# Changing a minibinder against a bacterial NIPSNAP family protein

Target, a bacterial NIPSNAP family protein (possibly a single domain): MTMLCIIRYEIDPFQRDAFKHYAEQWGRIIPRCGGHLVGYFLPWQGTNYVGWGLIALESLSAYETYQERLRQDPDAQKNFAFAHEKRFISKEERNFVEVVDGTFDIPAMKP

Starting minibinder: MLTIKDLERIYKRLEKSKDPKAAAREYLDRLEQYARENPDERDNFEFLYQAMDLAGLVKKAGDPEIIERFKAFAKKNSEPFYYYMLVNLLQ

Predicted starting complex, target first:
Amino acid sequence: MTMLCIIRYEIDPFQRDAFKHYAEQWGRIIPRCGGHLVGYFLPWQGTNYVGWGLIALESLSAYETYQERLRQDPDAQKNFAFAHEKRFISKEERNFVEVVDGTFDIPAMKP
Amino acid sequence: MLTIKDLERIYKRLEKSKDPKAAAREYLDRLEQYARENPDERDNFEFLYQAMDLAGLVKKAGDPEIIERFKAFAKKNSEPFYYYMLVNLLQ
């Protein structure tokens, strides 16, 4: 069962660049920990404070392994410390959803 | 009712305390009060920042009883991923 972790962020609109940096770090870290990063998305038109992160995983087992690797990753720890220092995120909502077969048609992450 | 700004002001005073155990106990008491007054703060990153500040005070105090209270607080009030991250700050 393919699952998707959907993260909605509320961010300080005056620290958009800090959130972008935070997201760029996850762009490197998440894949090496076994997460299939669909993407991070900055606010553009509409709100000036809502961002998103979407991570797909093949199974609950893959998610558990991914989480364990993230917890032990030194760069993940540094990225959380960066967020703690700058405090650009006010709220983070994590939703885990089951992908409906045949509707997940984003191009595969290719080397 | 405590606000995030109240907690920030309290932390700035406690950060300078010459009594690390008393400081950790007081901030733990305050975060427990905040959590009781604001249930479902698992997705509130501003609250998570305060829990990370508390972890720093708990580590500085180095008291096993305070550490166990902190772990119980974090387990109750944080998403599982962030619970383990908070505990890891104690090393």

All structures and outcomes here were computed by a prediction model, not measured, and real binding may differ.

## 1. F45→H

F45, in the binder's third helix, rested against target I89, S90 and E92 and made a backbone hydrogen bond with S90. With histidine there, the candidate came out behind the starting design in the prediction.

H45 kept those contacts and added a hydrogen bond to E92, but binder Y49 lost touch with target A83, and binder Y82 with target F80. A smaller, more polar ring probably supported the surrounding packing less well.

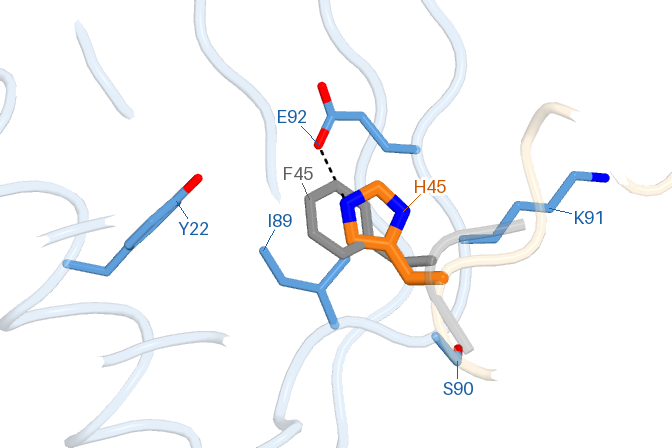
F45→H beside target I89, S90 and E92, with the old side chain gray, the new one orange and target residues blue. Here and below, any dashes link polar atoms that lie close in one sampled model; the text follows the consensus of the predictions, so the two can differ.

## 2. D43→Q/Y49→W

Binder loop residue D43 touched target K91 and E93, sharing the latter's negative charge, and bonded backbone to backbone with E92. Y49, in the third helix, lay against target A83, H84, R87 and I89; its backbone hydrogen-bonded to H84 and its hydroxyl to the I89 backbone. The prediction put this pair behind the incumbent, the best design so far.

Q43 only grazed the target's strand and lost the backbone bond. W49 kept its hydrogen bonds but no longer packed against I89. Either loss could have been responsible.

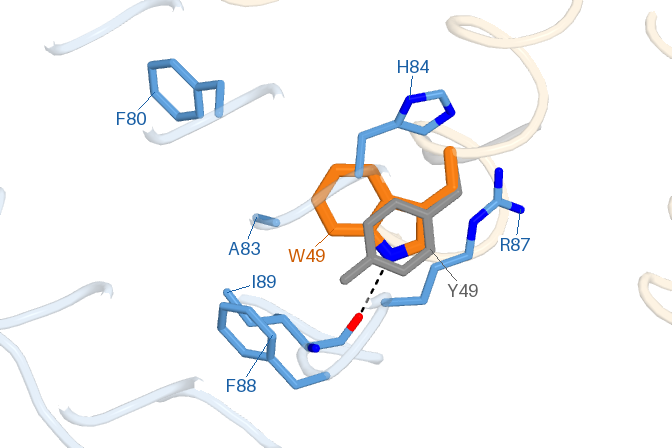
Y49→W among target A83, H84, R87 and I89.

## 3. D43→Y/Y49→D

This candidate put a ring where D43 met the target's strand, and an acid where Y49 lay between target H84 and I89. It came out far behind in the prediction.

The model could not place the binder reliably. A short, charged side chain seemed a poor substitute for tyrosine's broad face, though Y43 may also have contributed.

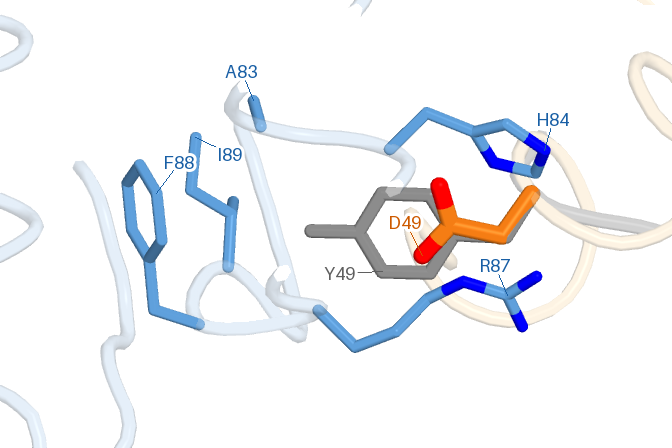
Y49→D with target H84, R87 and I89.

## 4. Y49→V/D53→E

Y49 was changed along with D53, a helical turn away, which hydrogen-bonded to target H84 and formed a salt bridge with R87. In the prediction, the result fell far behind the incumbent.

No dependable binding mode emerged. Valine lacked tyrosine's reach and hydroxyl, while glutamate kept the charge on a longer side chain; their effects could not be separated.

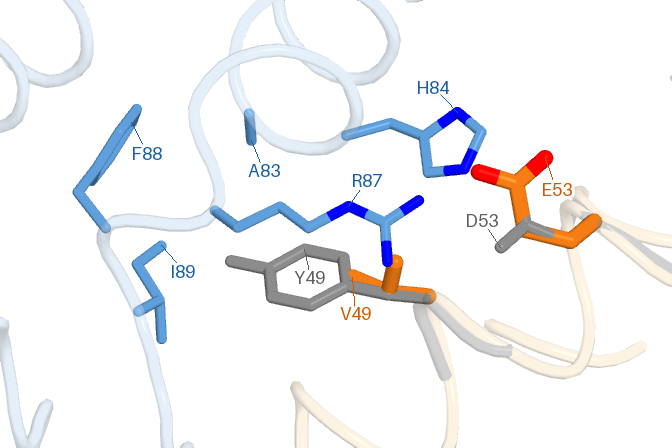
Y49→V/D53→E laid onto the incumbent's pose, near target H84, R87 and I89.

## 5. D53→P

Here only D53, the partner of target H84 and R87, was replaced. Proline came out far behind in the prediction.

The binder's position became uncertain. Proline offered neither charge nor a hydrogen-bonding side chain and, lacking a backbone NH, may have distorted the helix.

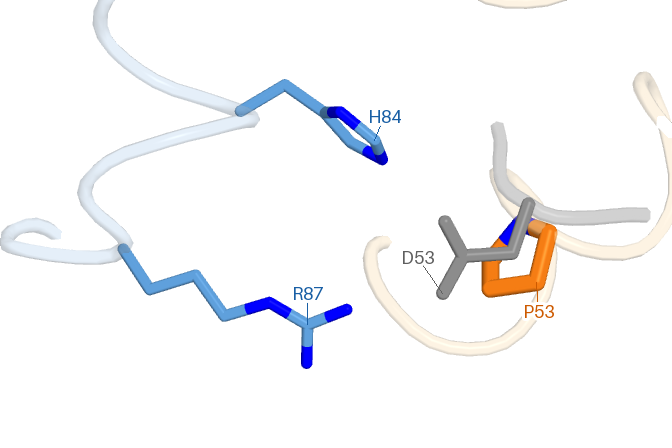
D53→P beside target H84 and R87.

## 6. D43→S/E46→K

Both binder acids faced the target's strand: D43 along K91 to E93, and E46 against S90, with which it shared a backbone hydrogen bond. The candidate finished about level in the prediction, and the incumbent stayed.

S43 kept the K91 contact and the backbone bond to E92 while removing the like-charge pairing with E93. K46 still touched S90 but lost its backbone bond. Either neither acid mattered much, or a gain offset a loss.

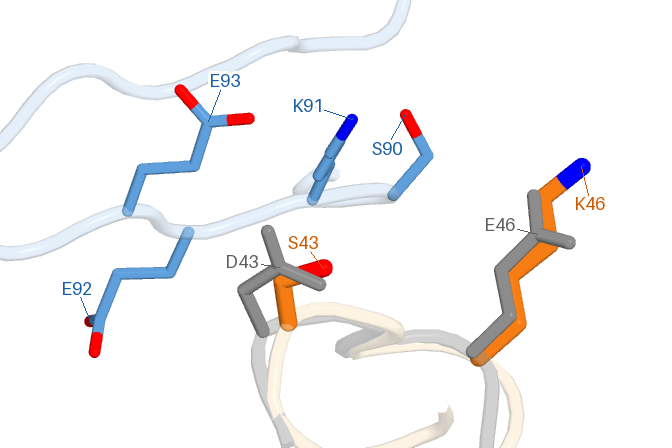
D43→S/E46→K along target S90 to E93.

## 7. F45→Y

This change added a hydroxyl to the binder ring lying against target I89, S90 and E92. The prediction placed it behind the incumbent.

Y45 kept the same partners, and binder Y49 gained a hydrogen bond to the target's F88 backbone. As with histidine, however, Y49 left target A83 and binder Y82 left target F80. The site appeared to prefer a wholly nonpolar ring.

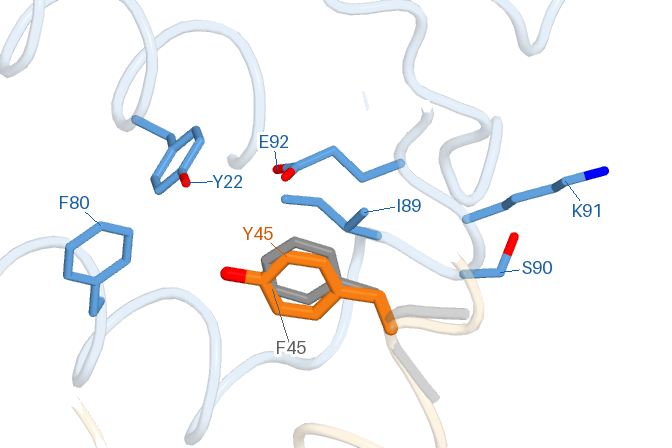
F45→Y with target F80, I89, S90 and E92.

## 8. Q50→N/D53→S

Binder Q50 only brushed target R87, whereas D53 formed a salt bridge with it and hydrogen-bonded to H84. Shortening both left the candidate behind in the prediction.

N50 remained peripheral. S53 hydrogen-bonded to H84 and R87, and E8, in the binder's first helix, picked up a salt bridge to R87. These apparently did not make up for the aspartate's charge, although N50 was not tested alone.

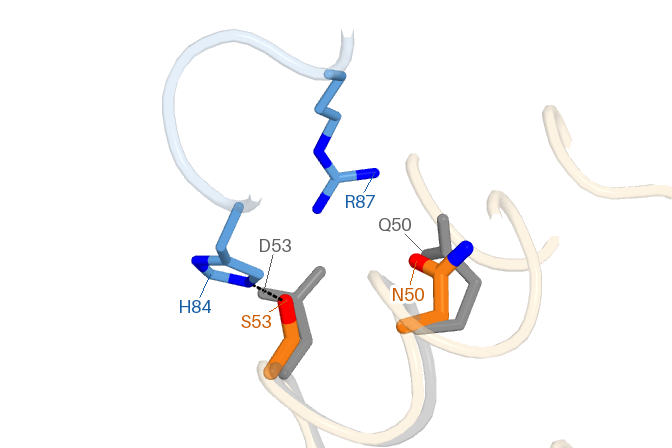
Q50→N/D53→S near target H84 and R87.

## 9. Y49→F

Phenylalanine removed just the hydroxyl through which binder Y49 bonded to the target's I89 backbone. This candidate came out behind in the prediction.

F49 still lay against A83, H84 and R87, but lost both the bond to I89 and the packing against it. The hydroxyl probably anchored the ring to the target's loop.

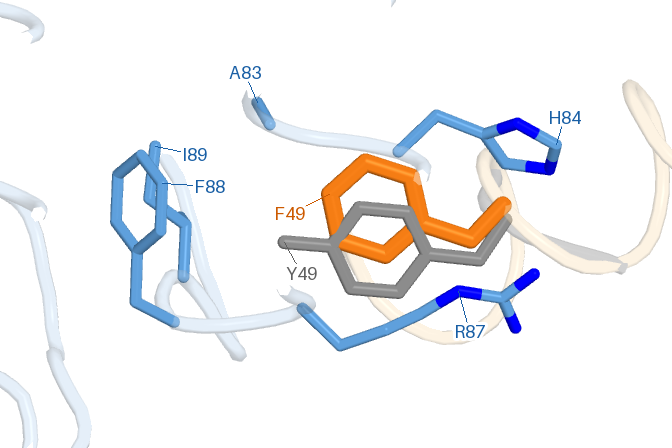
Y49→F among target A83, H84, R87 and I89.

## 10. Y49→H

Histidine offered a smaller polar ring where binder Y49 stretched from target H84 to I89. The prediction left it far behind.

The model found no convincing placement. Histidine could form hydrogen bonds, but was probably too short to reach the loop and too small to cover the same surface.

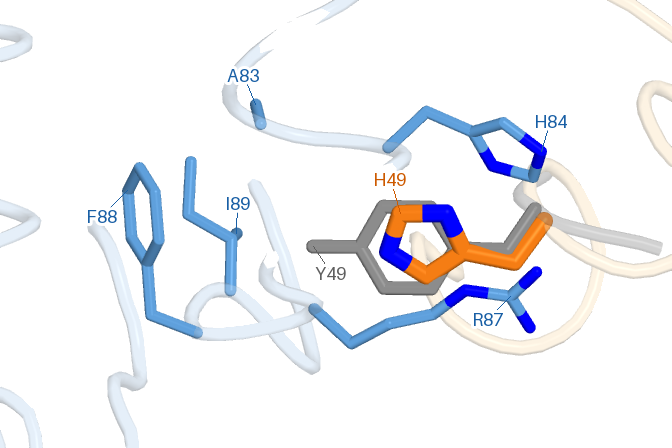
Y49→H with target H84, R87 and I89.

## 11. Y49→Q

Next, a flexible amide replaced the Y49 ring that covered target A83, H84, R87 and I89. It came out far behind the incumbent in the prediction.

Again the complex was poorly defined. Since phenylalanine had preserved a binding mode, a large aromatic face seemed to matter more than hydrogen bonding alone.

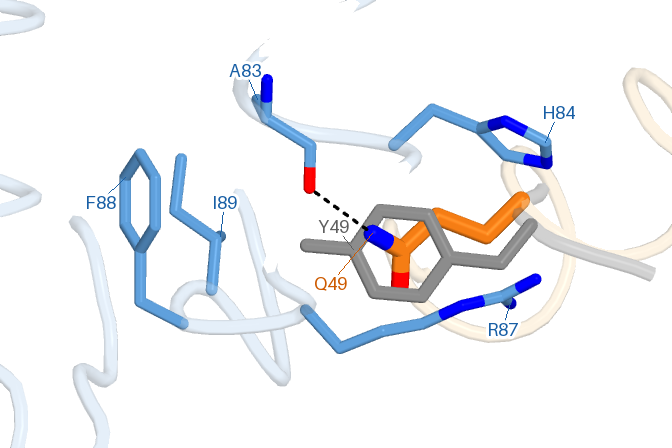
Y49→Q with target A83, H84, R87 and I89.

## 12. E46→D/M52→P

In the binder's third helix, E46 touched target S90 and bonded to its backbone, while M52 leaned on target H84. Together, these changes landed far behind in the prediction.

There was no trustworthy arrangement to inspect. Proline within the helix was the likelier cause, though aspartate also favors helices less than glutamate does.

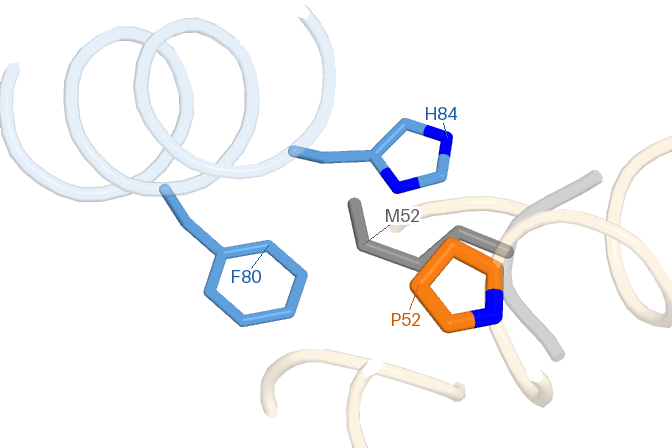
M52→P beside target F80 and H84.

## 13. E8→Q/M52→Q

Glutamine replaced both binder E8, which hardly reached target R87, and M52, which rested on target H84. The candidate came out far ahead in the prediction and became the incumbent, so both changes were carried forward.

Q8 made no consistent target contact. Q52 packed against F80 as well as H84 and hydrogen-bonded to the F80 backbone. Binder Y49 gained a bond to the target's F88 backbone, and M85, in the binder's fifth helix, reached target R71 and A76. Closer engagement of the target's helix by Q52 was a plausible explanation, but neither change was tested alone.

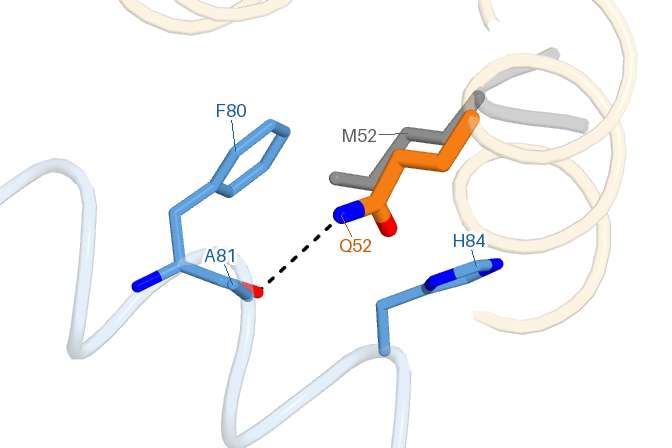
M52→Q against target F80, A81 and H84.

## 14. E46→L/Y49→V

In the new incumbent, E46 touched target S90, while Y49 lay against A83, H84, R87 and I89 and bonded to the F88 and I89 backbones. Making both aliphatic put the candidate far behind in the prediction.

The binder had no reliable position, as in the earlier candidate with V49. That suggested loss of the tyrosine as the main cause and left the effect of L46 unknown.

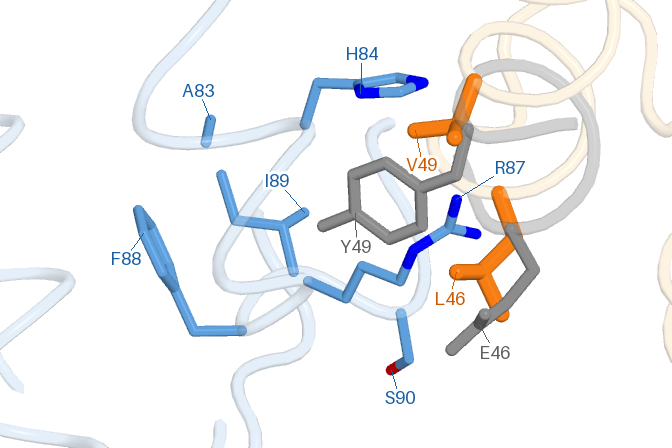
E46→L/Y49→V near target H84, R87, I89 and S90.

## 15. F45→E/Q50→E

Glutamates replaced binder F45, which lay on target I89, S90 and E92, and Q50, at the fringe of target R87. In the prediction, this pair came out far behind.

E50 gained a salt bridge to R87, but E45 brought a negative charge close to target E92. Binder F81 gained contact with target F80, while L48 lost it; Y49 and Q52 lost their bonds to the F88 and F80 backbones, respectively. Repulsion and loss of the ring at 45 probably outweighed the new salt bridge.

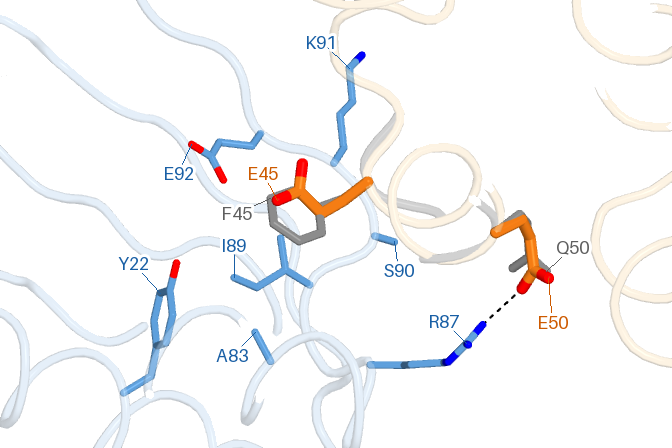
F45→E/Q50→E with target R87, I89, S90 and E92.

## 16. Q52→Y

Binder Q52 packed against target F80 and H84 and hydrogen-bonded to the F80 backbone. Tyrosine came out ahead in the prediction and was carried forward in the new incumbent.

Y52 gave up that bond but spread across target F80, A81 and H84. Binder F81 reached target W26, and binder N88 hydrogen-bonded to target Q77. Meanwhile, binder D43 left target K91, and Y49 lost its A83 contact and its backbone bond to H84. Broader coverage of this largely nonpolar helical face seemed worth those losses.

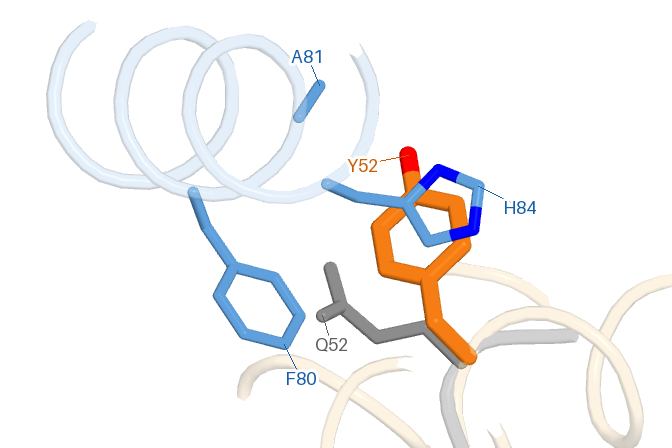
Q52→Y across target F80, A81 and H84.

## 17. Y84→L

Y84, in the binder's fifth helix, lay against target R71. With leucine in its place, the design fell far behind the incumbent in the prediction.

L84 still touched R71, and binder D43 regained target K91. However, binder F81 lost target W26, L86 lost target F80, and M85 lost its backbone bond to target Q77. The flat ring may have seated the helix against the arginine in a way leucine could not.

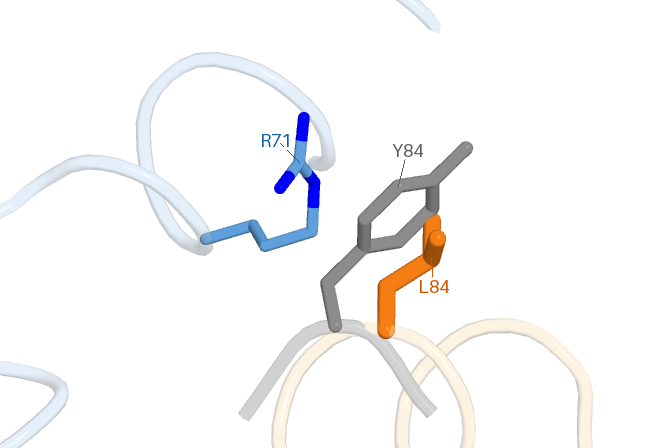
Y84→L beside target R71.

## What this target wants from a binder

The best design was candidate 16, which carried E8→Q/M52→Y relative to the start and came out far ahead of it in the prediction, with a confidently modelled interface.

Final sequence: MLTIKDLQRIYKRLEKSKDPKAAAREYLDRLEQYARENPDERDNFEFLYQAYDLAGLVKKAGDPEIIERFKAFAKKNSEPFYYYMLVNLLQ

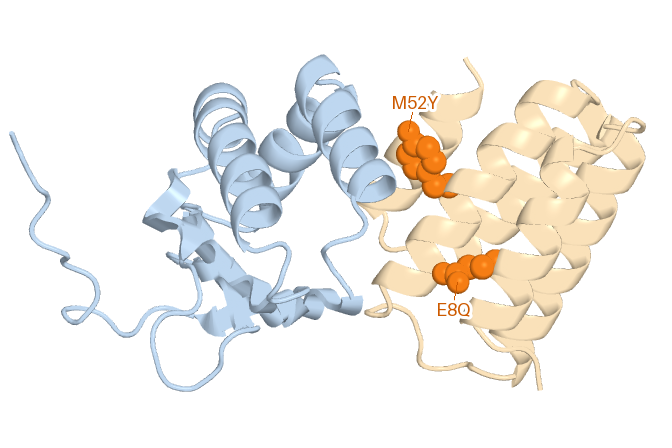
The final complex, with the target pale blue, the binder pale orange and the side chains that differ from the start as orange spheres.

The predictions favored aromatic side chains along the binder's third helix: phenylalanine at 45 against target I89, S90 and E92; tyrosine at 49, its ring on target H84, R87 and I89 and its hydroxyl bonded to the loop backbone; and tyrosine at 52 across target F80, A81 and H84. Aspartate at 53 supplied a partner for target H84 and R87. Positions 43 and 46 tolerated serine and lysine together.

In the fifth helix, tyrosine was favored over leucine at 84, against target R71. Binder F81, Y82, M85, L86 and N88, along with L48 in the third helix, completed the modelled interface around target W26, R71, Q77 and F80, but were never varied.

The predictions argued against proline in the third helix, smaller or nonaromatic residues at 49, and polar groups at 45, especially an acid near target E92. An added hydrogen bond or salt bridge was no guarantee of progress when the surrounding packing suffered.